The target was a bacterial ferredoxin, a small iron-sulfur protein. Its site consisted mostly of strands and loops, with a short stretch of helix.

Target sequence: MSIQKTPVIDLGCCNQCGVCIDVAPHVFKINDAGYVDILSLDSYEDDEDILEAVKNCPKDCISWE

The starting antibody Fv: VH: EVQLVQSGAEVKKPGASVKVSCKASGYTFTHSTMHWVRQAPGQGLEWIGYIWPGSGTTTYRRKFQGRVTMTADTSTSTVYMELSSLRSEDTAVYYCARLEVSEIAFPYWGQGTLVTVSS VL: DVQVTQSPSSLSASVGDRVTITCRSSQSALGYQGKDSLSWYLHKPGKAPQLLIYEGSNRASGVPDRFSGSGSGTDFTLTISSLQPEDFATYYCQQADESDSTFGQGTKVEIK

The predicted pose of the binder on its target:
């Protein structure tokens, strides 16, 4: 019944190392205010790069909602 | 301990350029964006833009597009802000400030650099 | 373009007074994950600005209890419950949403 899962970054956890941006630049960016953010996509499911970003986050700050 | 130490005061003539430095310590330099904010005499704080030293990504407020350039030197943990075509209204104290991602705010500031533009 | 307006522009007060400063934004400060991206700073001449409040209501490390922040969305308030001699300064709110970072024009708090 899930409509769509989205990745989220726990900003209290994140140290902004940039690994997620390197791995999935179509999803993760530094926004115009200067902090890490998630781009709006039609769907985030089955995206291999997002899965890799979650796996490789050194602080484990990325999860699914 | 996060510390931001800026270069000293500058006196410039109209039409010149100025380059202000901000040396960072106490954190991983490439992980945080460094912002620049100024205050002209009798005025409030004015955000100029940021650089992300990890990639060199920059964003400048539209007012400053074409006149400001920010760069970073990771070997010295130093960011630079260069402002060109100086006018008298560019007279201000210029601050660097480190964004703390968990707060989306600036808990750490440099001491400020006075730039005076006079004929 | 985000516009951030503080009120009042200045005020005179005595030690021990309760001081209230308001900040209104043209766009909601509701930012990442529904958290307000609005902060408050204290600034004295010759010194760097000092963060007081982040996310609308959280006190920064080392900030005394007399400082409190409230509000949400477009309307925020900084309250100093009992003004101390070191609190005479200019106060700024700042909104950092995903598209811009904007300071209010400032509120100067002076000795009566």
């Amino acid at each position: 019944m899930s409509i769509q899962k989205t990745p989220v970054i726990d900003l209290g956890c994140c140290n902004q190392c940039g690994v997620c941006i390197d791995v999935a630049p179509h999803v993760f960016k530094i926004n115009d205010a200067g902090y890490v953010d998630i781009l709006s996509l039609d769907s985030y499911e089955d995206d291999e790069d997002i899965l890799e970003a979650v796996k490789n986050c050194p602080k484990d700050c990325i999860s699914w909602e | 301990e996060v510390q931001l130490v800026q270069s000293g005061a500058e006196v410039k003539k109209p039409g010149a350029s100025v380059k202000v430095s901000c040396k960072a310590s106490g954190y991983t330099f490439t992980h945080s964006t460094m912002h620049w904010v100024r205050q002209a005499p009798g005025q409030g704080l004015e955000w100029i833009g940021y650089i992300w030293p990890g990639s060199g990504t920059t964003t400048y407020r539209r007012k400053f597009q074409g006149r400001v350039t920010m760069t970073a030197d990771t070997s010295t943990s130093t960011v630079y802000m260069e402002l060109s075509s100086l006018r008298s209204e560019d007279t201000a104290v210029y601050y660097c400030a480190r964004l703390e991602v968990s707060e989306i705010a600036f808990p750490y500031w440099g001491q400020g650099t006075l730039v005076t533009v006079s004929s | 373009d985000v516009q951030v307006t503080q009120s009042p522009s200045s005020l005179s007060a005595s030690v021990g007074d309760r001081v209230t400063i308001t900040c209104r934004s043209s766009q909601s400060a509701l930012g990442y994950q529904g958290k307000d991206s609005l902060s408050w700073y204290l600034h004295k001449p010759g010194k760097a600005p000092q963060l007081l409040i982040y996310e609308g209501s959280n006190r920064a490390s080392g900030v005394p209890d007399r400082f409190s922040g409230s509000g949400s969305g477009t309307d925020f308030t900084l309250t100093i419950s009992s003004l101390q001699p070191e609190d005479f300064a200019t106060y700024y709110c700042q909104q950092a949403d995903e598209s811009d970072s904007t300071f209010g024009q400032g509120t100067k708090v002076e000795i009566k």

The site ran from V8 through the cysteine-rich loop to G18, took in helical I21 and D22, and continued from I30 to I38. Target residues carry no prefix, while H: and L: mark the binder's heavy and light chains, each numbered sequentially. Every structure and outcome here was computed, not measured.

## Variant 1: H:T59S and H:L99W

With H:T59S and H:L99W together, the design ranked far lower than the start. H:T59 had rested against D32, and H:L99, in CDR-H3, against G34 and Y35. The variant could not be placed reliably on the target. Tryptophan may have been too bulky, but the effects of the swaps could not be separated.

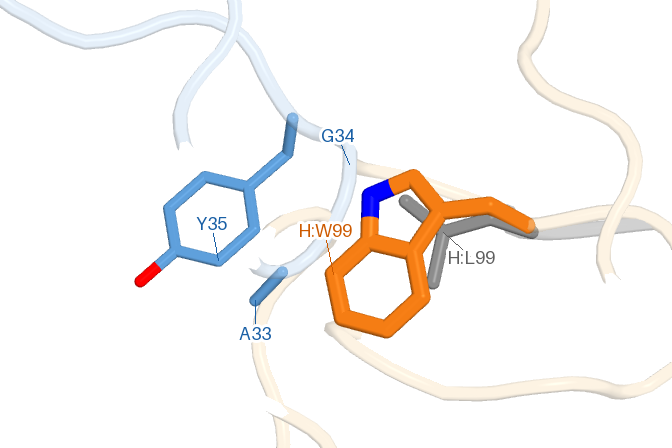
H:L99W overlaid on the earlier pose near A33, G34 and Y35, with the old side chain gray, the new one orange and target residues blue. Each close-up shows one of several predicted models, with close polar atoms joined by dashes; the description keeps to bonds found in a majority of the models.

## Variant 2: H:Y50H

H:Y50H, in CDR-H2, was predicted to be strongly deleterious. The tyrosine had lain across I30, D32, A33 and G34 and hydrogen-bonded to the N31 backbone. Histidine gave no trustworthy complex, perhaps because a shorter, more polar side chain could neither cover that surface nor reach the backbone.

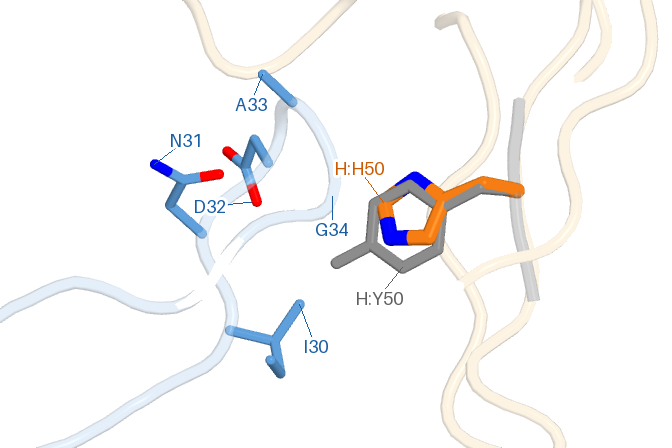
H:Y50H superimposed on the earlier pose, beside I30 through G34.

## Variant 3: H:L99E

The single swap H:L99E ranked far below the start. Its binding mode was uncertain, but replacing leucine against G34 and Y35 would probably bury a carboxylate with nothing to compensate for its lost water.

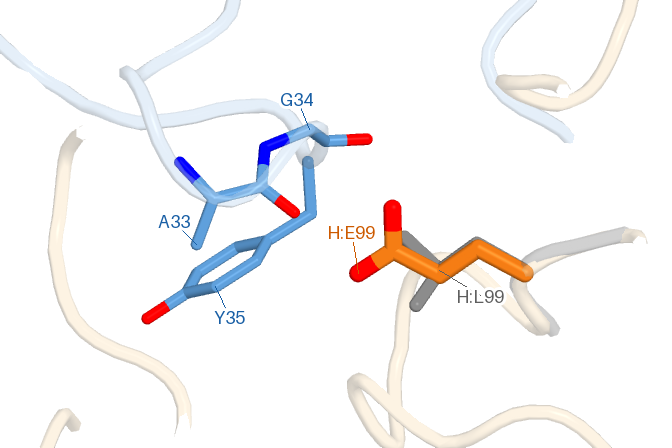
H:L99E laid onto the earlier pose, with A33, G34 and Y35.

## Variant 4: L:Y32H

In CDR-L1, L:Y32H ranked much lower. Tyrosine had hydrogen-bonded to the I9 backbone while leaning on I9 and L11. No dependable pose emerged, though histidine plausibly lacked the reach and nonpolar surface to do both jobs.

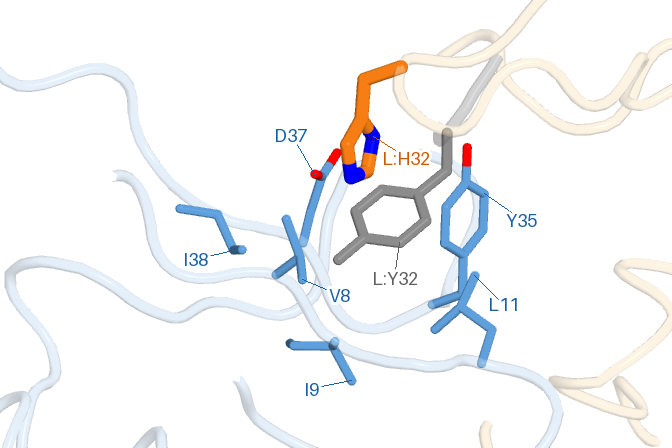
L:Y32H overlaid on the earlier pose, near V8, I9 and L11.

## Variant 5: L:S101I

L:S101I, in CDR-L3, ranked far higher and became the best design so far. Serine had made no lasting contact, whereas isoleucine packed against A33. Hydrogen bonds also appeared between H:T59 and D32 and between the backbones of L:E98 and A33. Covering the alanine methyl seemed to settle this target loop against both chains.

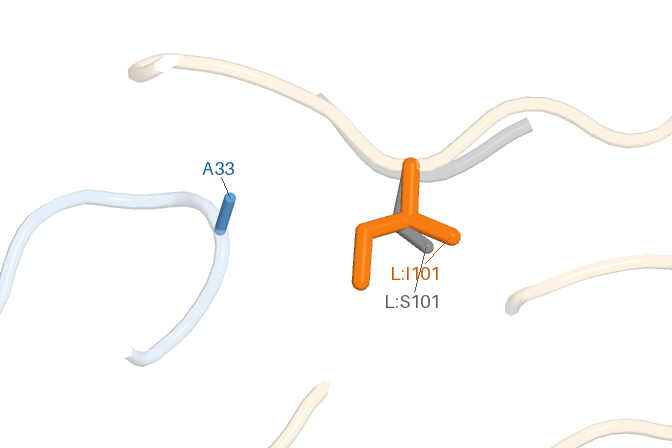
L:S101I beside A33.

## Variant 6: H:Y50Q

On this new background, H:Y50Q was predicted to be strongly deleterious. The tyrosine had spanned I30 through G34, and without it the complex was poorly defined. Glutamine can form hydrogen bonds, so polarity alone was apparently no substitute for a broad ring with a well-placed hydroxyl.

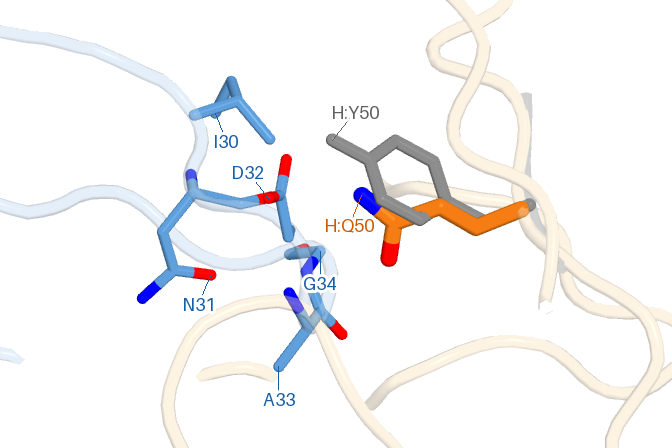
H:Y50Q on the earlier pose, alongside I30 through G34.

## Variant 7: H:V101E

The CDR-H3 swap H:V101E ranked far lower. Valine had sat against L11 and Q16, and the glutamate variant had no reliable placement. A charge was probably a poor match for this partly hydrophobic patch, especially on an acidic target.

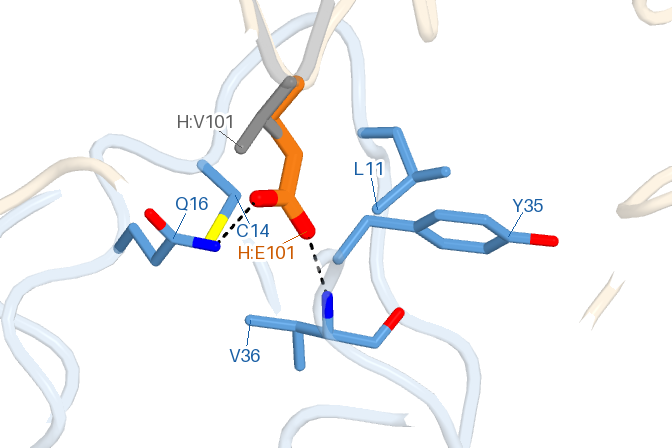
H:V101E among L11, C14, Q16, Y35 and V36.

## Variant 8: L:D97W

A much lower rank followed L:D97W in CDR-L3. Aspartate had only grazed A33 and Y35. Tryptophan merely brushed A33, and the hydrogen bond from H:H31 to the N15 backbone disappeared. The large ring bought no packing, although these contacts hardly explained the size of the drop.

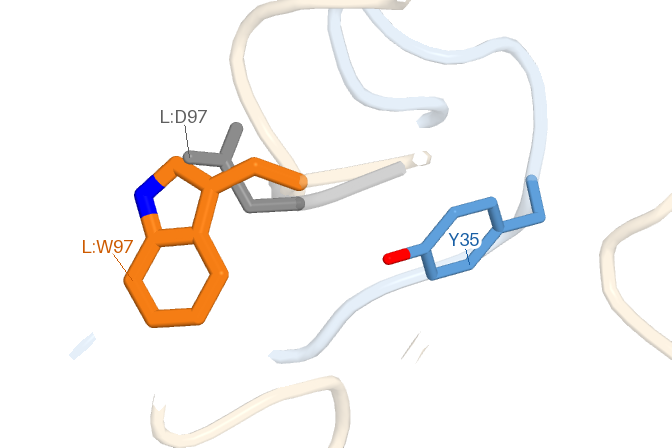
L:D97W next to Y35.

## Variant 9: L:S99I

L:S99I, in the same loop, was predicted to be deleterious. Both side chains just skimmed D32 and A33, but the variant lost the hydrogen bonds from H:T59 to D32 and from L:E98 to A33. A branched residue here may have shifted the neighboring backbone.

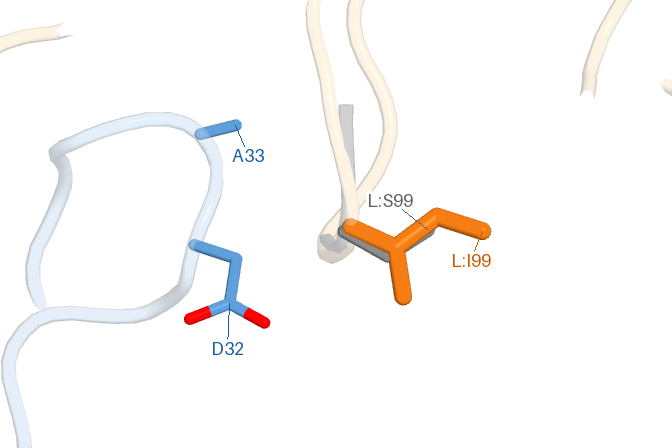
L:S99I near D32 and A33.

## Variant 10: H:W52F and L:Q33N

Pairing H:W52F with L:Q33N produced a design that ranked far lower. The CDR-H2 tryptophan had covered G18, I21 and I30, while the CDR-L1 glutamine had touched V8 and hydrogen-bonded to the I9 backbone. Both swaps kept similar chemistry but shortened the reach. The resulting pose was uncertain, and either could have been responsible.

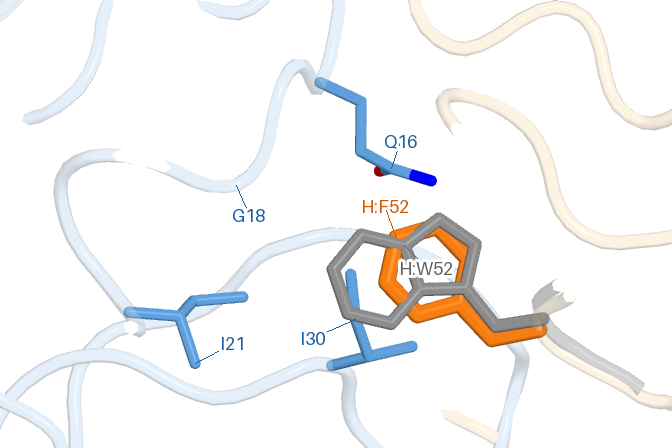
H:W52F superimposed on the earlier pose, with Q16, G18, I21 and I30.

## Variant 11: H:H31Y

H:H31Y, in CDR-H1, was predicted to be neutral and was not kept. Tyrosine preserved the packing along N15, Q16 and C17 and the bond from its own backbone to Q16, but lost histidine's hydrogen bond to the N15 backbone. That bond seemed dispensable while a ring still covered the loop.

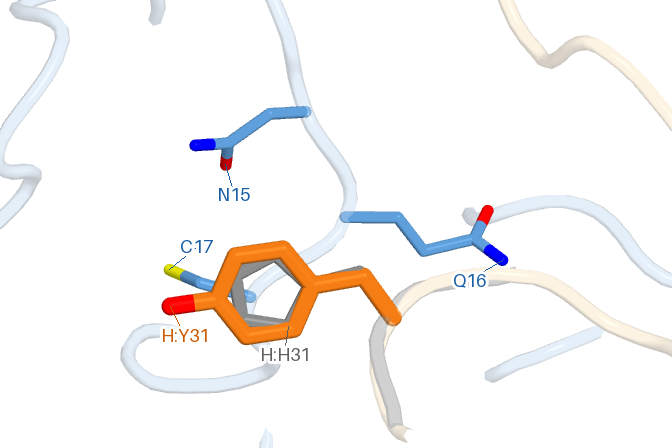
H:H31Y alongside N15, Q16 and C17.

## Variant 12: H:L99E

Tried again with L:S101I present, H:L99E ranked far lower. Leucine had still been resting on G34 and Y35, and glutamate once more left the pose unresolved. The added light-chain contact evidently could not offset a charge here.

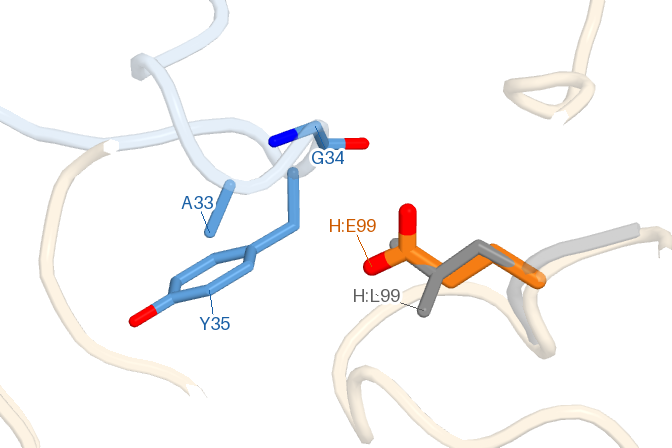
H:L99E overlaid on the earlier pose, facing A33, G34 and Y35.

## Variant 13: H:G54Y

H:G54Y, in CDR-H2, was predicted to be beneficial and was carried forward. Where glycine had offered no consistent contact, tyrosine lay against G18 and D22 and hydrogen-bonded to D22. Extending the interface along the helix apparently outweighed losing the H:H31 bond to N15 and the H:V101 contact with L11.

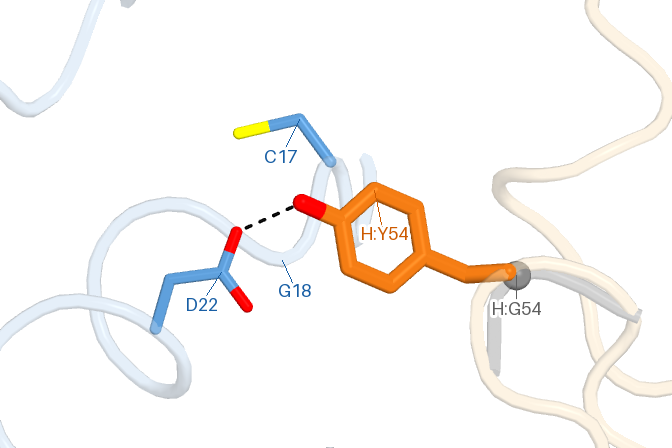
H:G54Y with C17, G18 and D22.

## Variant 14: H:L99V and L:D100N

The combination of H:L99V and L:D100N ranked far below the best design so far. Valine lost Y35 and scarcely reached G34, while asparagine in CDR-L3 brushed A33 as aspartate had. Elsewhere H:Y50 lost its packing against N31, although H:Y54 gained C17 and H:V101 regained L11. Shortening H:L99 was the likelier cause, but it was not tested alone.

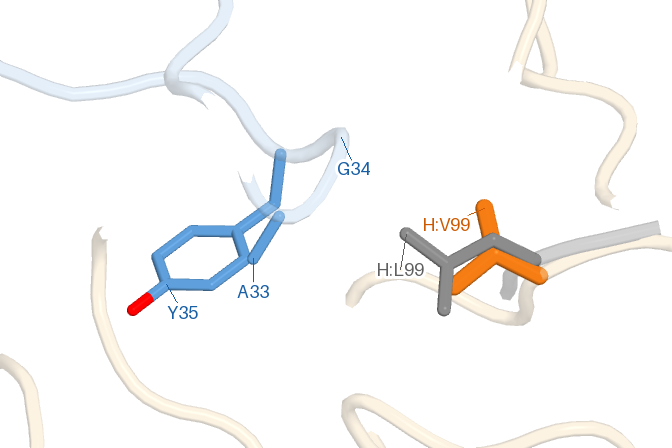
H:L99V beside A33, G34 and Y35.

## Variant 15: H:V101I and L:D100A

H:V101I with L:D100A ranked higher, and both swaps were kept. Isoleucine retained valine's contacts with Q16 and Y35 and added C14, while the alanine only grazed D32 and A33. H:W52 also picked up Q16, and H:Y54 picked up C17. Fuller packing could have helped, as could removing a negative charge near D32, so neither swap could take sole credit.

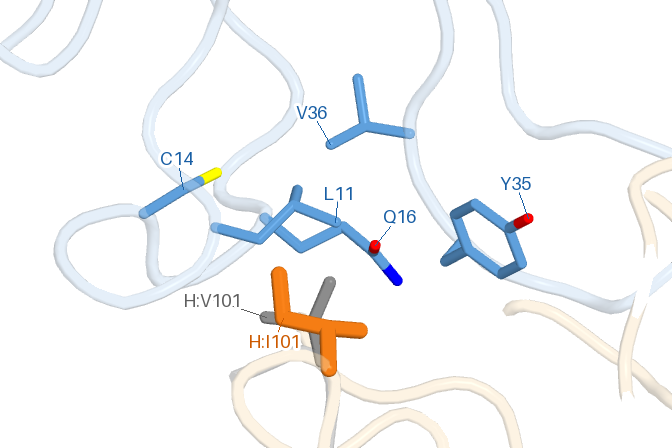
H:V101I among L11, C14, Q16, Y35 and V36.

## Variant 16: L:I101R

L:I101R was predicted to be strongly deleterious. Isoleucine had covered A33, and arginine yielded no convincing complex. A long, charged side chain probably fitted poorly against that methyl group, despite the target's overall acidity.

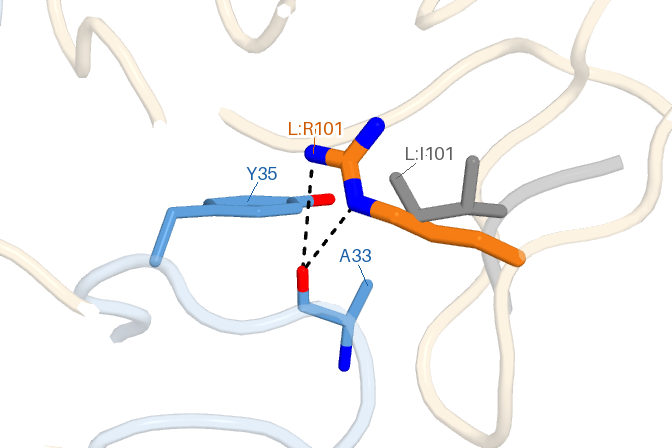
L:I101R near A33 and Y35.

## Variant 17: H:I101L and L:S99G

Together, H:I101L and L:S99G left the rank about unchanged and were not adopted. Leucine added L11 and V36 to isoleucine's contacts, and glycine stayed at the fringe of D32 and A33. However, H:L99 lost its packing against G34, and L:Q33 its hydrogen bond to I9. The gains and losses may have cancelled.

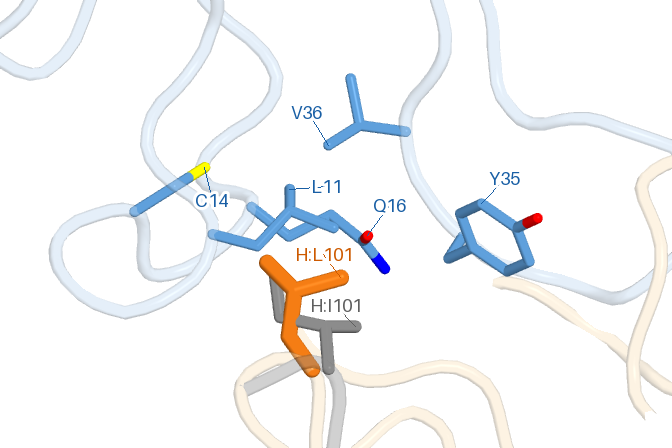
H:I101L with L11, C14, Q16, Y35 and V36.

## What the predictions favored

The best design overall carried L:S101I, H:G54Y, H:V101I and L:D100A. It ranked far higher than the start, with a confidently predicted interface.

Its sequence: VH: EVQLVQSGAEVKKPGASVKVSCKASGYTFTHSTMHWVRQAPGQGLEWIGYIWPYSGTTTYRRKFQGRVTMTADTSTSTVYMELSSLRSEDTAVYYCARLEISEIAFPYWGQGTLVTVSS VL: DVQVTQSPSSLSASVGDRVTITCRSSQSALGYQGKDSLSWYLHKPGKAPQLLIYEGSNRASGVPDRFSGSGSGTDFTLTISSLQPEDFATYYCQQADESAITFGQGTKVEIK

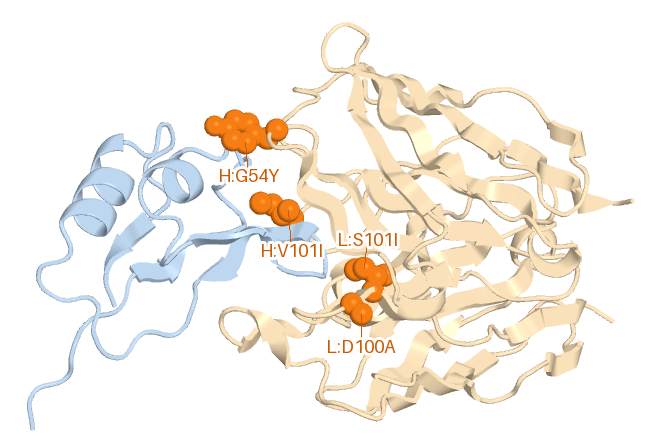
The final complex, with the target pale blue, the binder pale orange and side chains differing from the start as orange spheres.

The predictions favored close coverage of I30 through Y35. That meant tyrosine at H:50 to span the turn and reach its backbone, leucine at H:99 against G34 and Y35, and a hydrophobic side chain such as isoleucine at L:101 over A33. Hydrogen bonds from H:T33, H:T59 and the L:E98 backbone supported this patch.

Along the cysteine-rich loop and helix, the preferred design used tryptophan at H:52, tyrosine at H:54 and an aliphatic residue at H:101, while H:31 accepted histidine or tyrosine. L:Y32 and L:Q33 held the I9 backbone.

The predictions argued against glutamate at H:99 or H:101, arginine at L:101, and smaller polar replacements for H:Y50 or L:Y32. They also disfavored bulk at the marginal positions L:97 and L:99. Larger side chains were favored where they reached new target surface and left the packing and hydrogen bonds around D32 to Y35 intact.